# Interface substitutions in a minibinder against a putative restriction endonuclease domain-containing protein

Target sequence: MLSGALQETAPMNPEHFALLDEARRSLPDGFKVEISGDTIVMMVSPSGIHQRNLLLVRRQFDRYAPADLLPSENTDLVSPNVGKSRNPDLTYLPSEALETSANQVPSELAAVAVELVSPSNPENDWVGKVRDYPLMGIPLYLLVDARQKTVTLFSRPDGTRYHRREDVEFGETLRVPEPFDFDLVTSDLLPY

Starting 64-residue binder: GKPALLLIVRFFREETGELLSEETYILPNKRALWRVIHENIALWEERKKKEPMVIIFAVKEIRV

Co-folded model of the target and the binder:
Amino acid sequence: MLSGALQETAPMNPEHFALLDEARRSLPDGFKVEISGDTIVMMVSPSGIHQRNLLLVRRQFDRYAPADLLPSENTDLVSPNVGKSRNPDLTYLPSEALETSANQVPSELAAVAVELVSPSNPENDWVGKVRDYPLMGIPLYLLVDARQKTVTLFSRPDGTRYHRREDVEFGETLRVPEPFDFDLVTSDLLPY
Amino acid sequence: GKPALLLIVRFFREETGELLSEETYILPNKRALWRVIHENIALWEERKKKEPMVIIFAVKEIRV
Repeated sequence: MLSGALQETAPMNPEHFALLDEARRSLPDGFKVEISGDTIVMMVSPSGIHQRNLLLVRRQFDRYAPADLLPSENTDLVSPNVGKSRNPDLTYLPSEALETSANQVPSELAAVAVELVSPSNPENDWVGKVRDYPLMGIPLYLLVDARQKTVTLFSRPDGTRYHRREDVEFGETLRVPEPFDFDLVTSDLLPY
Repeated sequence: GKPALLLIVRFFREETGELLSEETYILPNKRALWRVIHENIALWEERKKKEPMVIIFAVKEIRV
């Protein structure tokens, strides 16, 4: 395939950010808008299995998150210098980042991005976001795949890629490092 | 070339991820874009009453 790395680091076109804002006003609740390369993607949040698994993961993160990191399930994490905007299923942000009317937050403020793989577009999570999140300065990427019954943590980014990947199957525990520092329990996650 | 918007609309069966349909539009401006998007959202709302399904829009600027 052609070199996507050069294309994926180009600065965001300002008109793409304007369209992102317009889409948030124009789309019904439950839609997310993301920017990857030269394409803007608009998608609906999926199933009850997705939402239950998200809540089971969030409950654990909330227990161990530092007091100054708050969860968000609908924040645009933006990195204009590399032309990317992503809206993870769950992220943790400094409390002051959520004290404004802004619905776009610099992506480097996120301590973790959590994604639950959608059956309709698994490559977005397994390829696109694995590539995008380290470019966006996000230190931890947790990927829950209920079809494969796996949880994967990507960590130790160097600004271009993650250098560590740890996989567990549903039923095992997965160590989430600082700033959360806990063992994630996966035994109650529902498979597809 | 003249600026335009490429819109791809895909419907998927929610539980399996099976692609049910894909339509491609070349649209002259954002007003046309939002009209087609809202028409397809209305269609999705009707279809999901019978079967759970996901709709995904992809939009890109092009020259024609």

The target, a putative restriction endonuclease domain-containing protein from Streptomycetaceae, presents a strand flanked by a helix and loops. Binder strand 3 pairs with the backbone of target Ile40 and Met42. Binder helix 1 covers a surface running from target Leu19 to Phe31, while strand 1 and the following loop reach target Ser120 and Ser47.

All structures and binding effects are computed, and none has been tested experimentally. Each variant is compared with its parent, the best design so far, and substitutions are carried forward only where stated.

## The strand pairing and its periphery

The variant combining E15V, G17L and A58L is far inferior by the score. In the parent, the two loop positions lie at the edge of contact near target Pro119, and Ala58 grazes target Thr39, Ile40 and Val41. The variant cannot be placed reliably on the target, so its contacts cannot identify a cause.

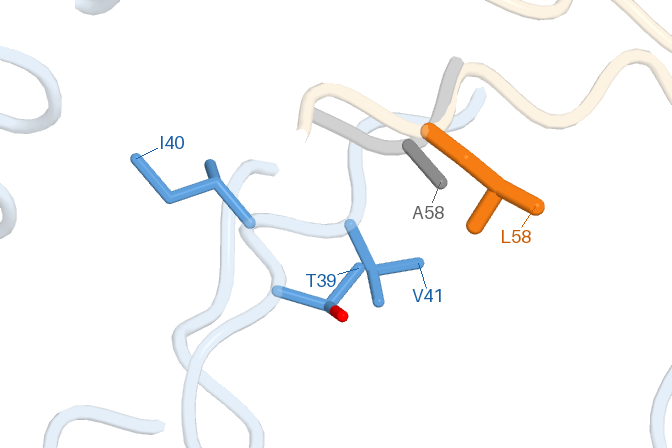
A58L beside target Thr39, Ile40 and Val41, with the old side chain gray, the new one orange and target residues blue. Throughout, dashed lines are the polar contacts of just the one model drawn; the text counts only contacts that most of the models share.

E22S leaves predicted binding essentially unchanged. This binder position lies on strand 2, where neither glutamate nor serine makes a persistent contact with the target.

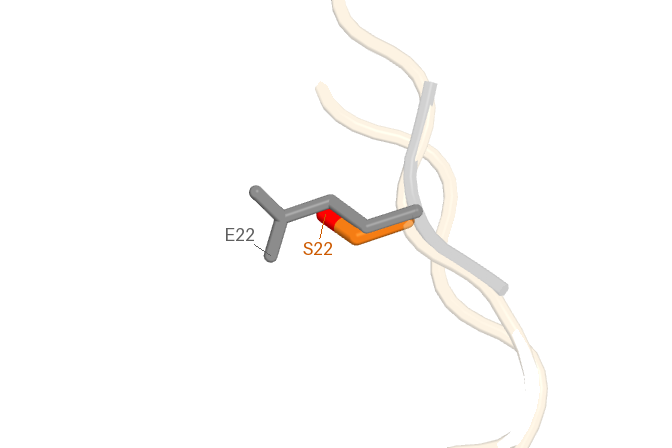
E22S, with no target residue near enough to be drawn.

Together, I41L, F57M and A58K reduce predicted binding. Binder Leu41 still meets target Pro28 and Phe31, and Lys58 gains contact with target Thr39 and Val41. However, Met57 lacks the phenylalanine's contact with target Phe31, and binder Trp34 loses target Met42. Poorer nonpolar packing may be responsible, but no substitution is isolated.

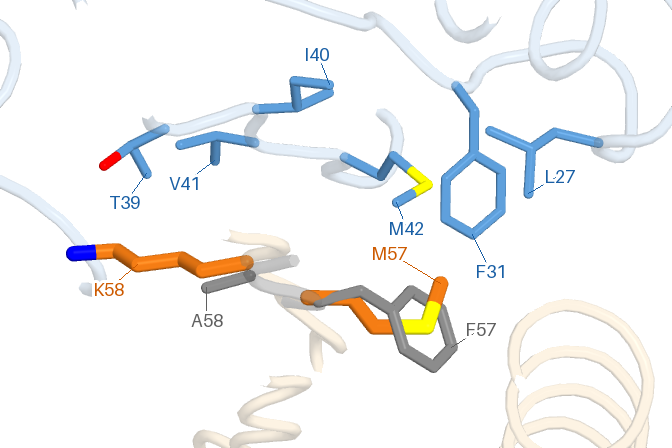
F57M and A58K near target Phe31, Thr39, Val41 and Met42.

## The target helix and outlying loops

Predicted binding is improved by P3R, K30H and E61F, and this variant becomes the parent. Arg3 on strand 1 forms a salt bridge with target Glu15, where proline had no stable contact. Phe61 on strand 3 removes a negative charge near that same glutamate and rests against target Glu15, His16, Leu19 and Ile40. His30 on helix 1 exchanges a salt bridge with target Glu22 for a hydrogen bond and packing, and binder Lys60 loses its salt bridge to target Asp38. Better charge matching and nonpolar burial plausibly outweigh these losses, although the individual contributions are unresolved.

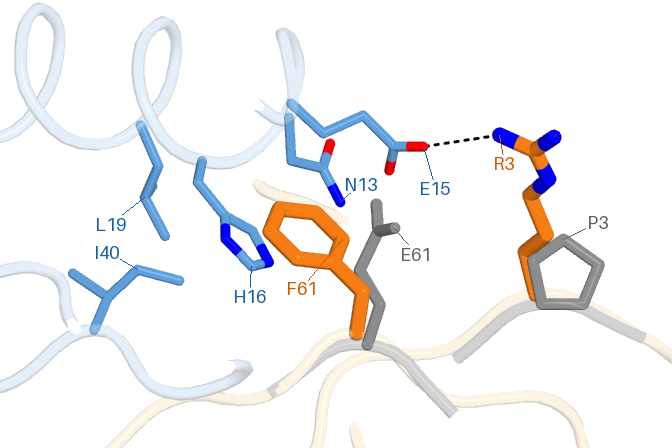
E61F and P3R near target Glu15, His16, Leu19 and Ile40.

L33V is inferior by the score. The leucine on helix 1 reaches target Leu19, whereas the shorter valine does not, and binder Phe61 also loses target Leu19 and Ile40. The longer side chain appears to help complete this hydrophobic cluster.

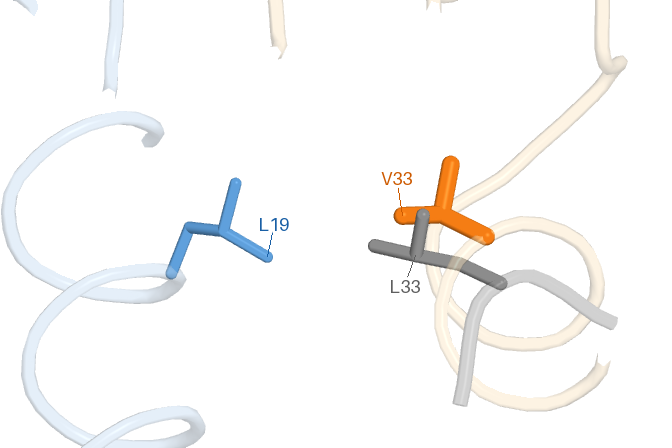
L33V beside target Leu19.

With G17Y, predicted binding is about the same. The loop glycine only skims target Pro119 and Ser120, while tyrosine lies against Pro119 and Tyr192. Binder Glu14 loses contact with target Pro46, and the added ring brings no evident net benefit.

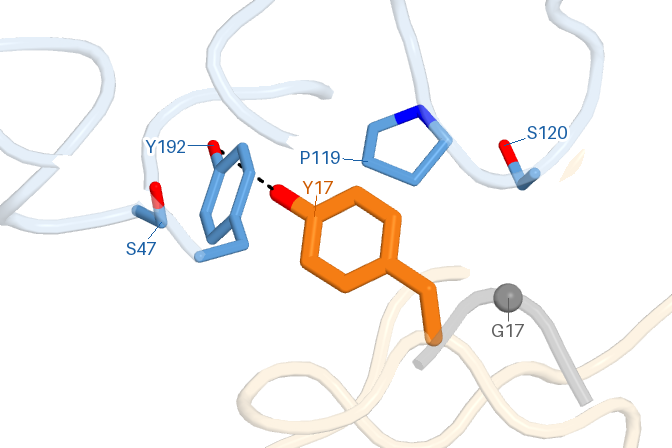
G17Y near target Ser47, Pro119, Ser120 and Tyr192.

## The surface around target Phe31

F57R sharply reduces predicted binding. Like phenylalanine, arginine contacts target Phe31 and Met42 and keeps the backbone hydrogen bond to Met42, so the contacts alone do not explain the loss. A likely cause is the cost of partly burying a charge among nonpolar side chains.

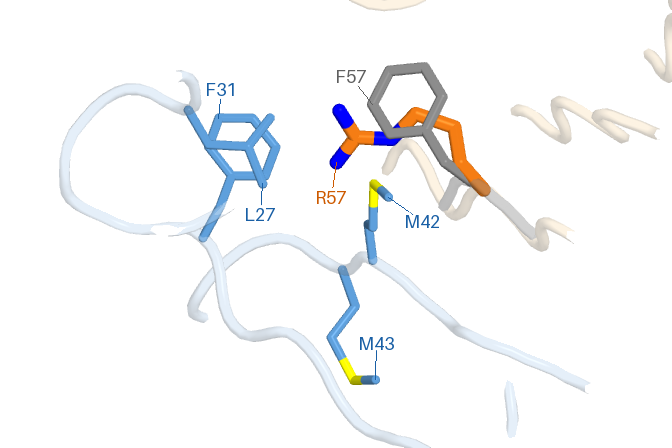
F57R near target Leu27, Phe31, Met42 and Met43.

The combination of F12M, E15P and I55N is inferior by the score. Binder Met12 and Pro15 preserve contacts with target Ser120 and Tyr192, respectively, but polar Asn55 on strand 3 largely gives up the isoleucine's packing against target Phe31. Binder Glu14 also loses its hydrogen bond to the backbone of target Ser47, perhaps because the adjacent proline constrains the loop. Either loss could contribute.

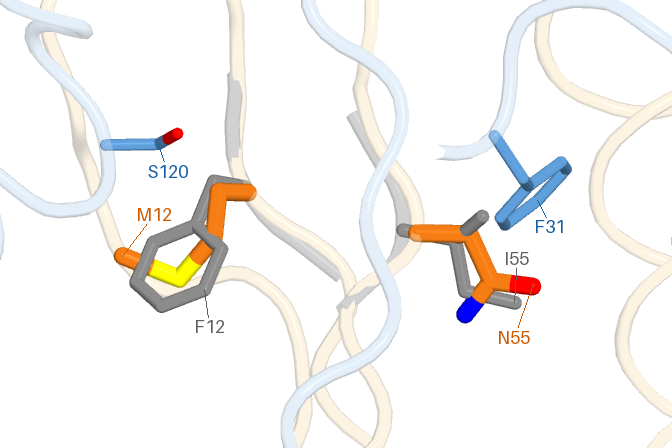
I55N and F12M with target Phe31 and Ser120.

Predicted binding is greatly reduced by I41Y. Both residues meet target Pro28 and Phe31, but with tyrosine the neighbors on helix 1 disengage: Ile37 from target Met42, and Trp44 from target Phe31 and Val44. The larger ring probably holds the helix away from this surface.

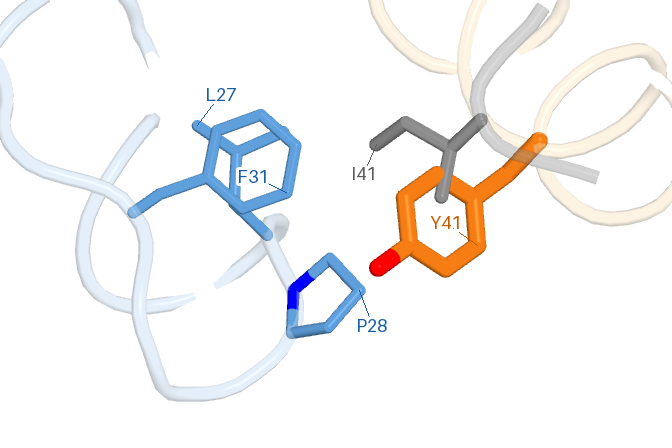
I41Y near target Leu27, Pro28 and Phe31.

## The target strand and the Ser47 loop

A58W is far superior by the score and is carried into the new parent. Alanine on strand 3 scarcely reaches target Thr39 and Ile40, whereas tryptophan lies on target Val41. Binder Glu14 also gains a further hydrogen bond to target Ser47. The broad indole ring presumably buries nonpolar surface that a methyl group leaves exposed.

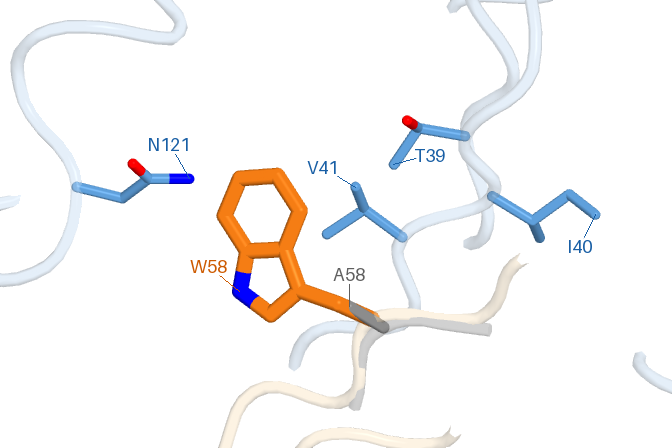
A58W near target Thr39, Ile40, Val41 and Asn121.

E14G reduces predicted binding. The glutamate hydrogen-bonds to both the backbone and side chain of target Ser47, while glycine only brushes target Pro119. Loss of this polar anchor is the likely cause, possibly compounded by a more flexible loop.

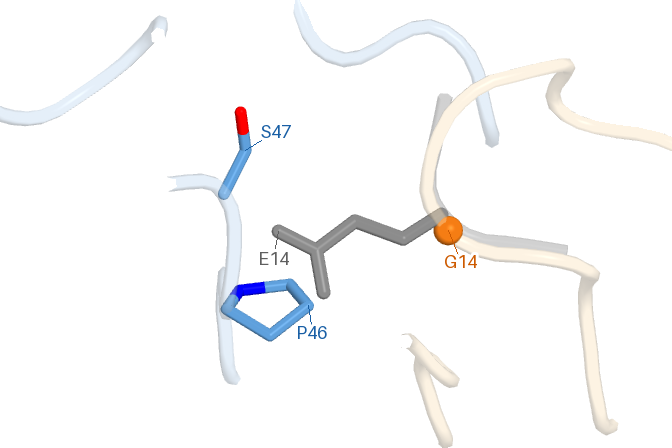
E14G beside target Pro46 and Ser47.

## Aromatic side chains across the interface

A variant carrying W44F, W58Y and F61Y is inferior by the score. Phe44 keeps target Val44 but loses Phe31, Tyr58 touches target Thr39 as well as Val41, and Tyr61 loses target Leu19 and Ile40. Thinner hydrophobic coverage may explain the result, which arises even though binder Lys60 regains its salt bridge to target Asp38.

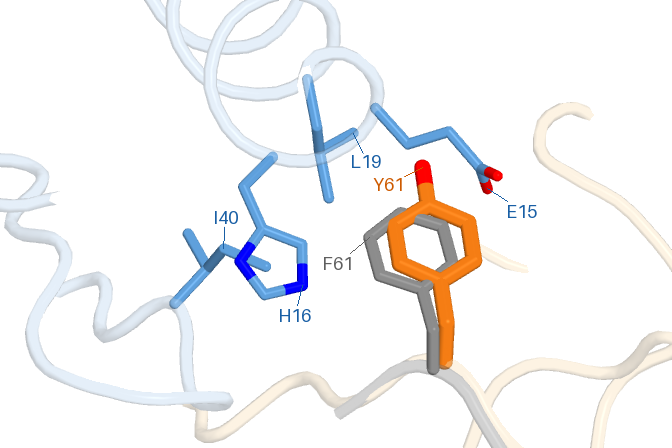
F61Y near target Glu15, His16, Leu19 and Ile40.

F57V has little effect on predicted binding. Valine gives up target Phe31 but retains both the packing and the backbone hydrogen bond with target Met42. The aromatic ring thus seems dispensable when the replacement is nonpolar.

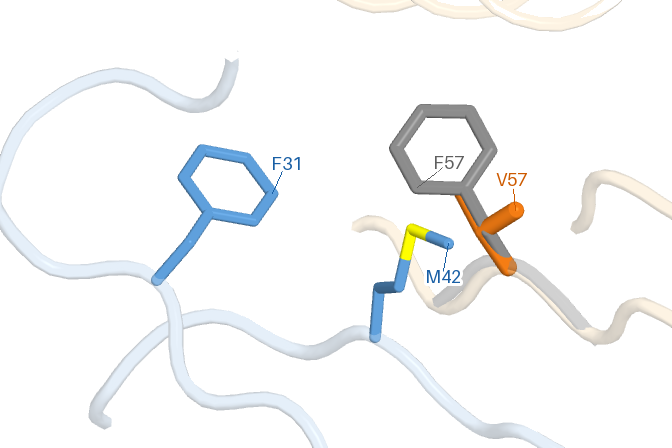
F57V beside target Phe31 and Met42.

With R13K, K48R and F61Y, predicted binding is essentially unchanged. Binder positions 13 and 48 have at most marginal contact before or after, and Tyr61 keeps target Glu15, His16 and Ile40 while losing Leu19. Tyrosine appears tolerable here, which suggests that W44F or W58Y contributes to the loss in the earlier combination.

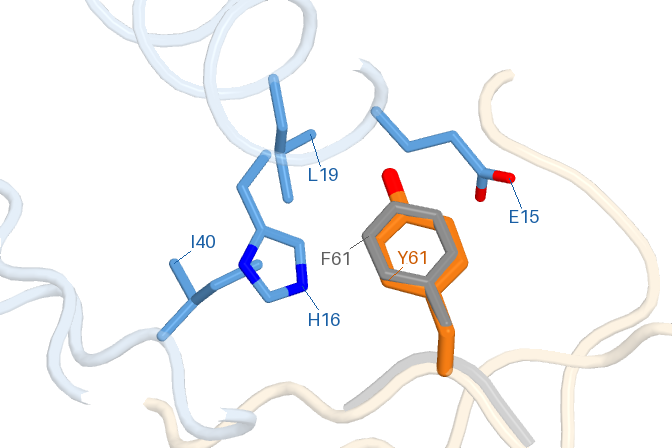
F61Y with target Glu15, His16, Leu19 and Ile40.

R3E, V54T and F61L together are far inferior by the score. Glu3 replaces the salt bridge to target Glu15 with a like-charge pairing, and Leu61 no longer reaches target Leu19 or Ile40. Binder Leu33 and Trp34 also lose Leu19, while position 54 remains peripheral. Repulsion and a loosened hydrophobic cluster are both plausible causes.

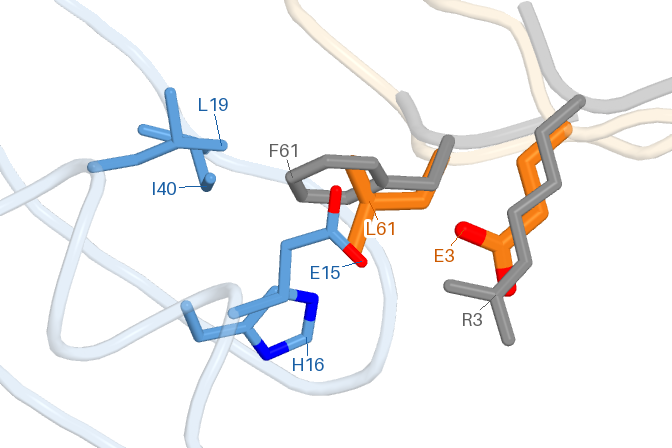
F61L and R3E near target Glu15, His16, Leu19 and Ile40.

F57L is comparable to the parent by the score. Like valine, leucine loses target Phe31 but preserves the packing and backbone pairing with target Met42, consistent with a position that accepts several nonpolar shapes.

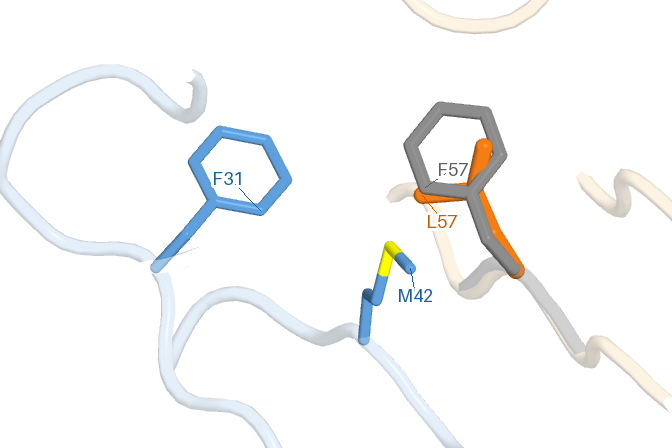
F57L beside target Phe31 and Met42.

Combining H38M, W44A and K60Q reduces predicted binding. Met38 loses the histidine's hydrogen bond to the backbone of target Ser26, and Ala44 no longer reaches target Phe31 or Val44. Gln60 adds a hydrogen bond to target Thr39, while binder Glu14 loses one to target Ser47. The losses, mostly along helix 1, appear to outweigh the gain.

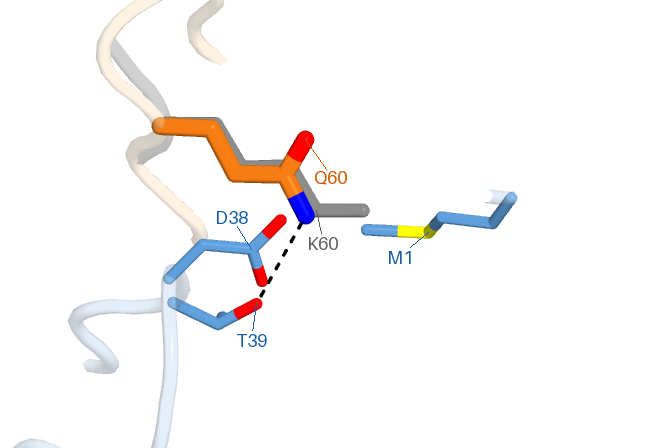
K60Q near target Met1, Asp38 and Thr39.

Predicted binding is strongly reduced by F12L. Both side chains on strand 1 contact target Ser120, and binder Lys60 gains a salt bridge to target Asp38, so the contacts do not account for the result. The ring may provide a better fit or support the binder's own fold.

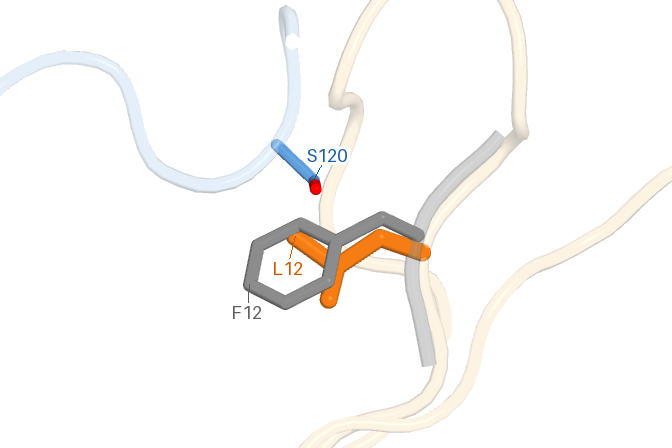
F12L beside target Ser120.

## The whole interface

The best design carries P3R, K30H, A58W and E61F. It is far superior to the starting binder by the score, and its interface is modeled with confidence.

Final binder sequence: GKRALLLIVRFFREETGELLSEETYILPNHRALWRVIHENIALWEERKKKEPMVIIFWVKFIRV

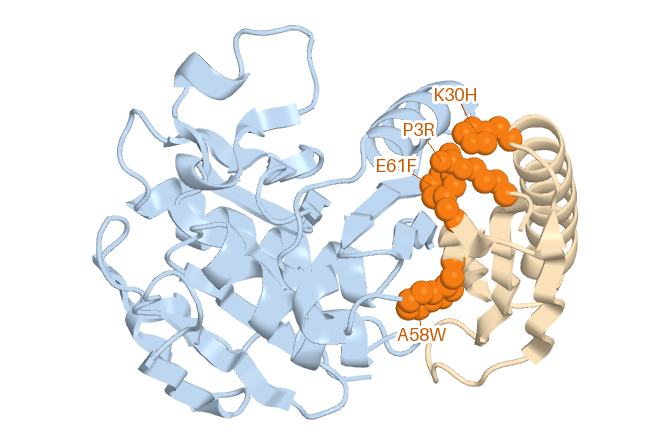
The final complex, with the target pale blue, the binder pale orange and side chains that differ from the start as orange spheres.

The predictions favor a binder whose strand 3 pairs with target Ile40 and Met42 and places Trp58 over target Val41, the clearest single gain. Binder position 57 accepts phenylalanine, leucine or valine. Near target Glu15 and Leu19, the favored arrangement is a positive residue at binder position 3 with an aromatic residue at 61, although this evidence comes from combined substitutions.

On helix 1, the models favor Leu33 against target Leu19 and compact Ile41 against target Pro28 and Phe31. Binder His38, Trp44 and Ile55 appear worth keeping on the evidence of combined variants, and Trp34 makes broad contacts but is never substituted. At the target's loops, binder Phe12 and the hydrogen-bonding Glu14 are preferred.

The substitutions to avoid are arginine at 57, tyrosine at 41, leucine at 12, valine at 33 and glycine at 14, and probably any acidic side chain facing target Glu15.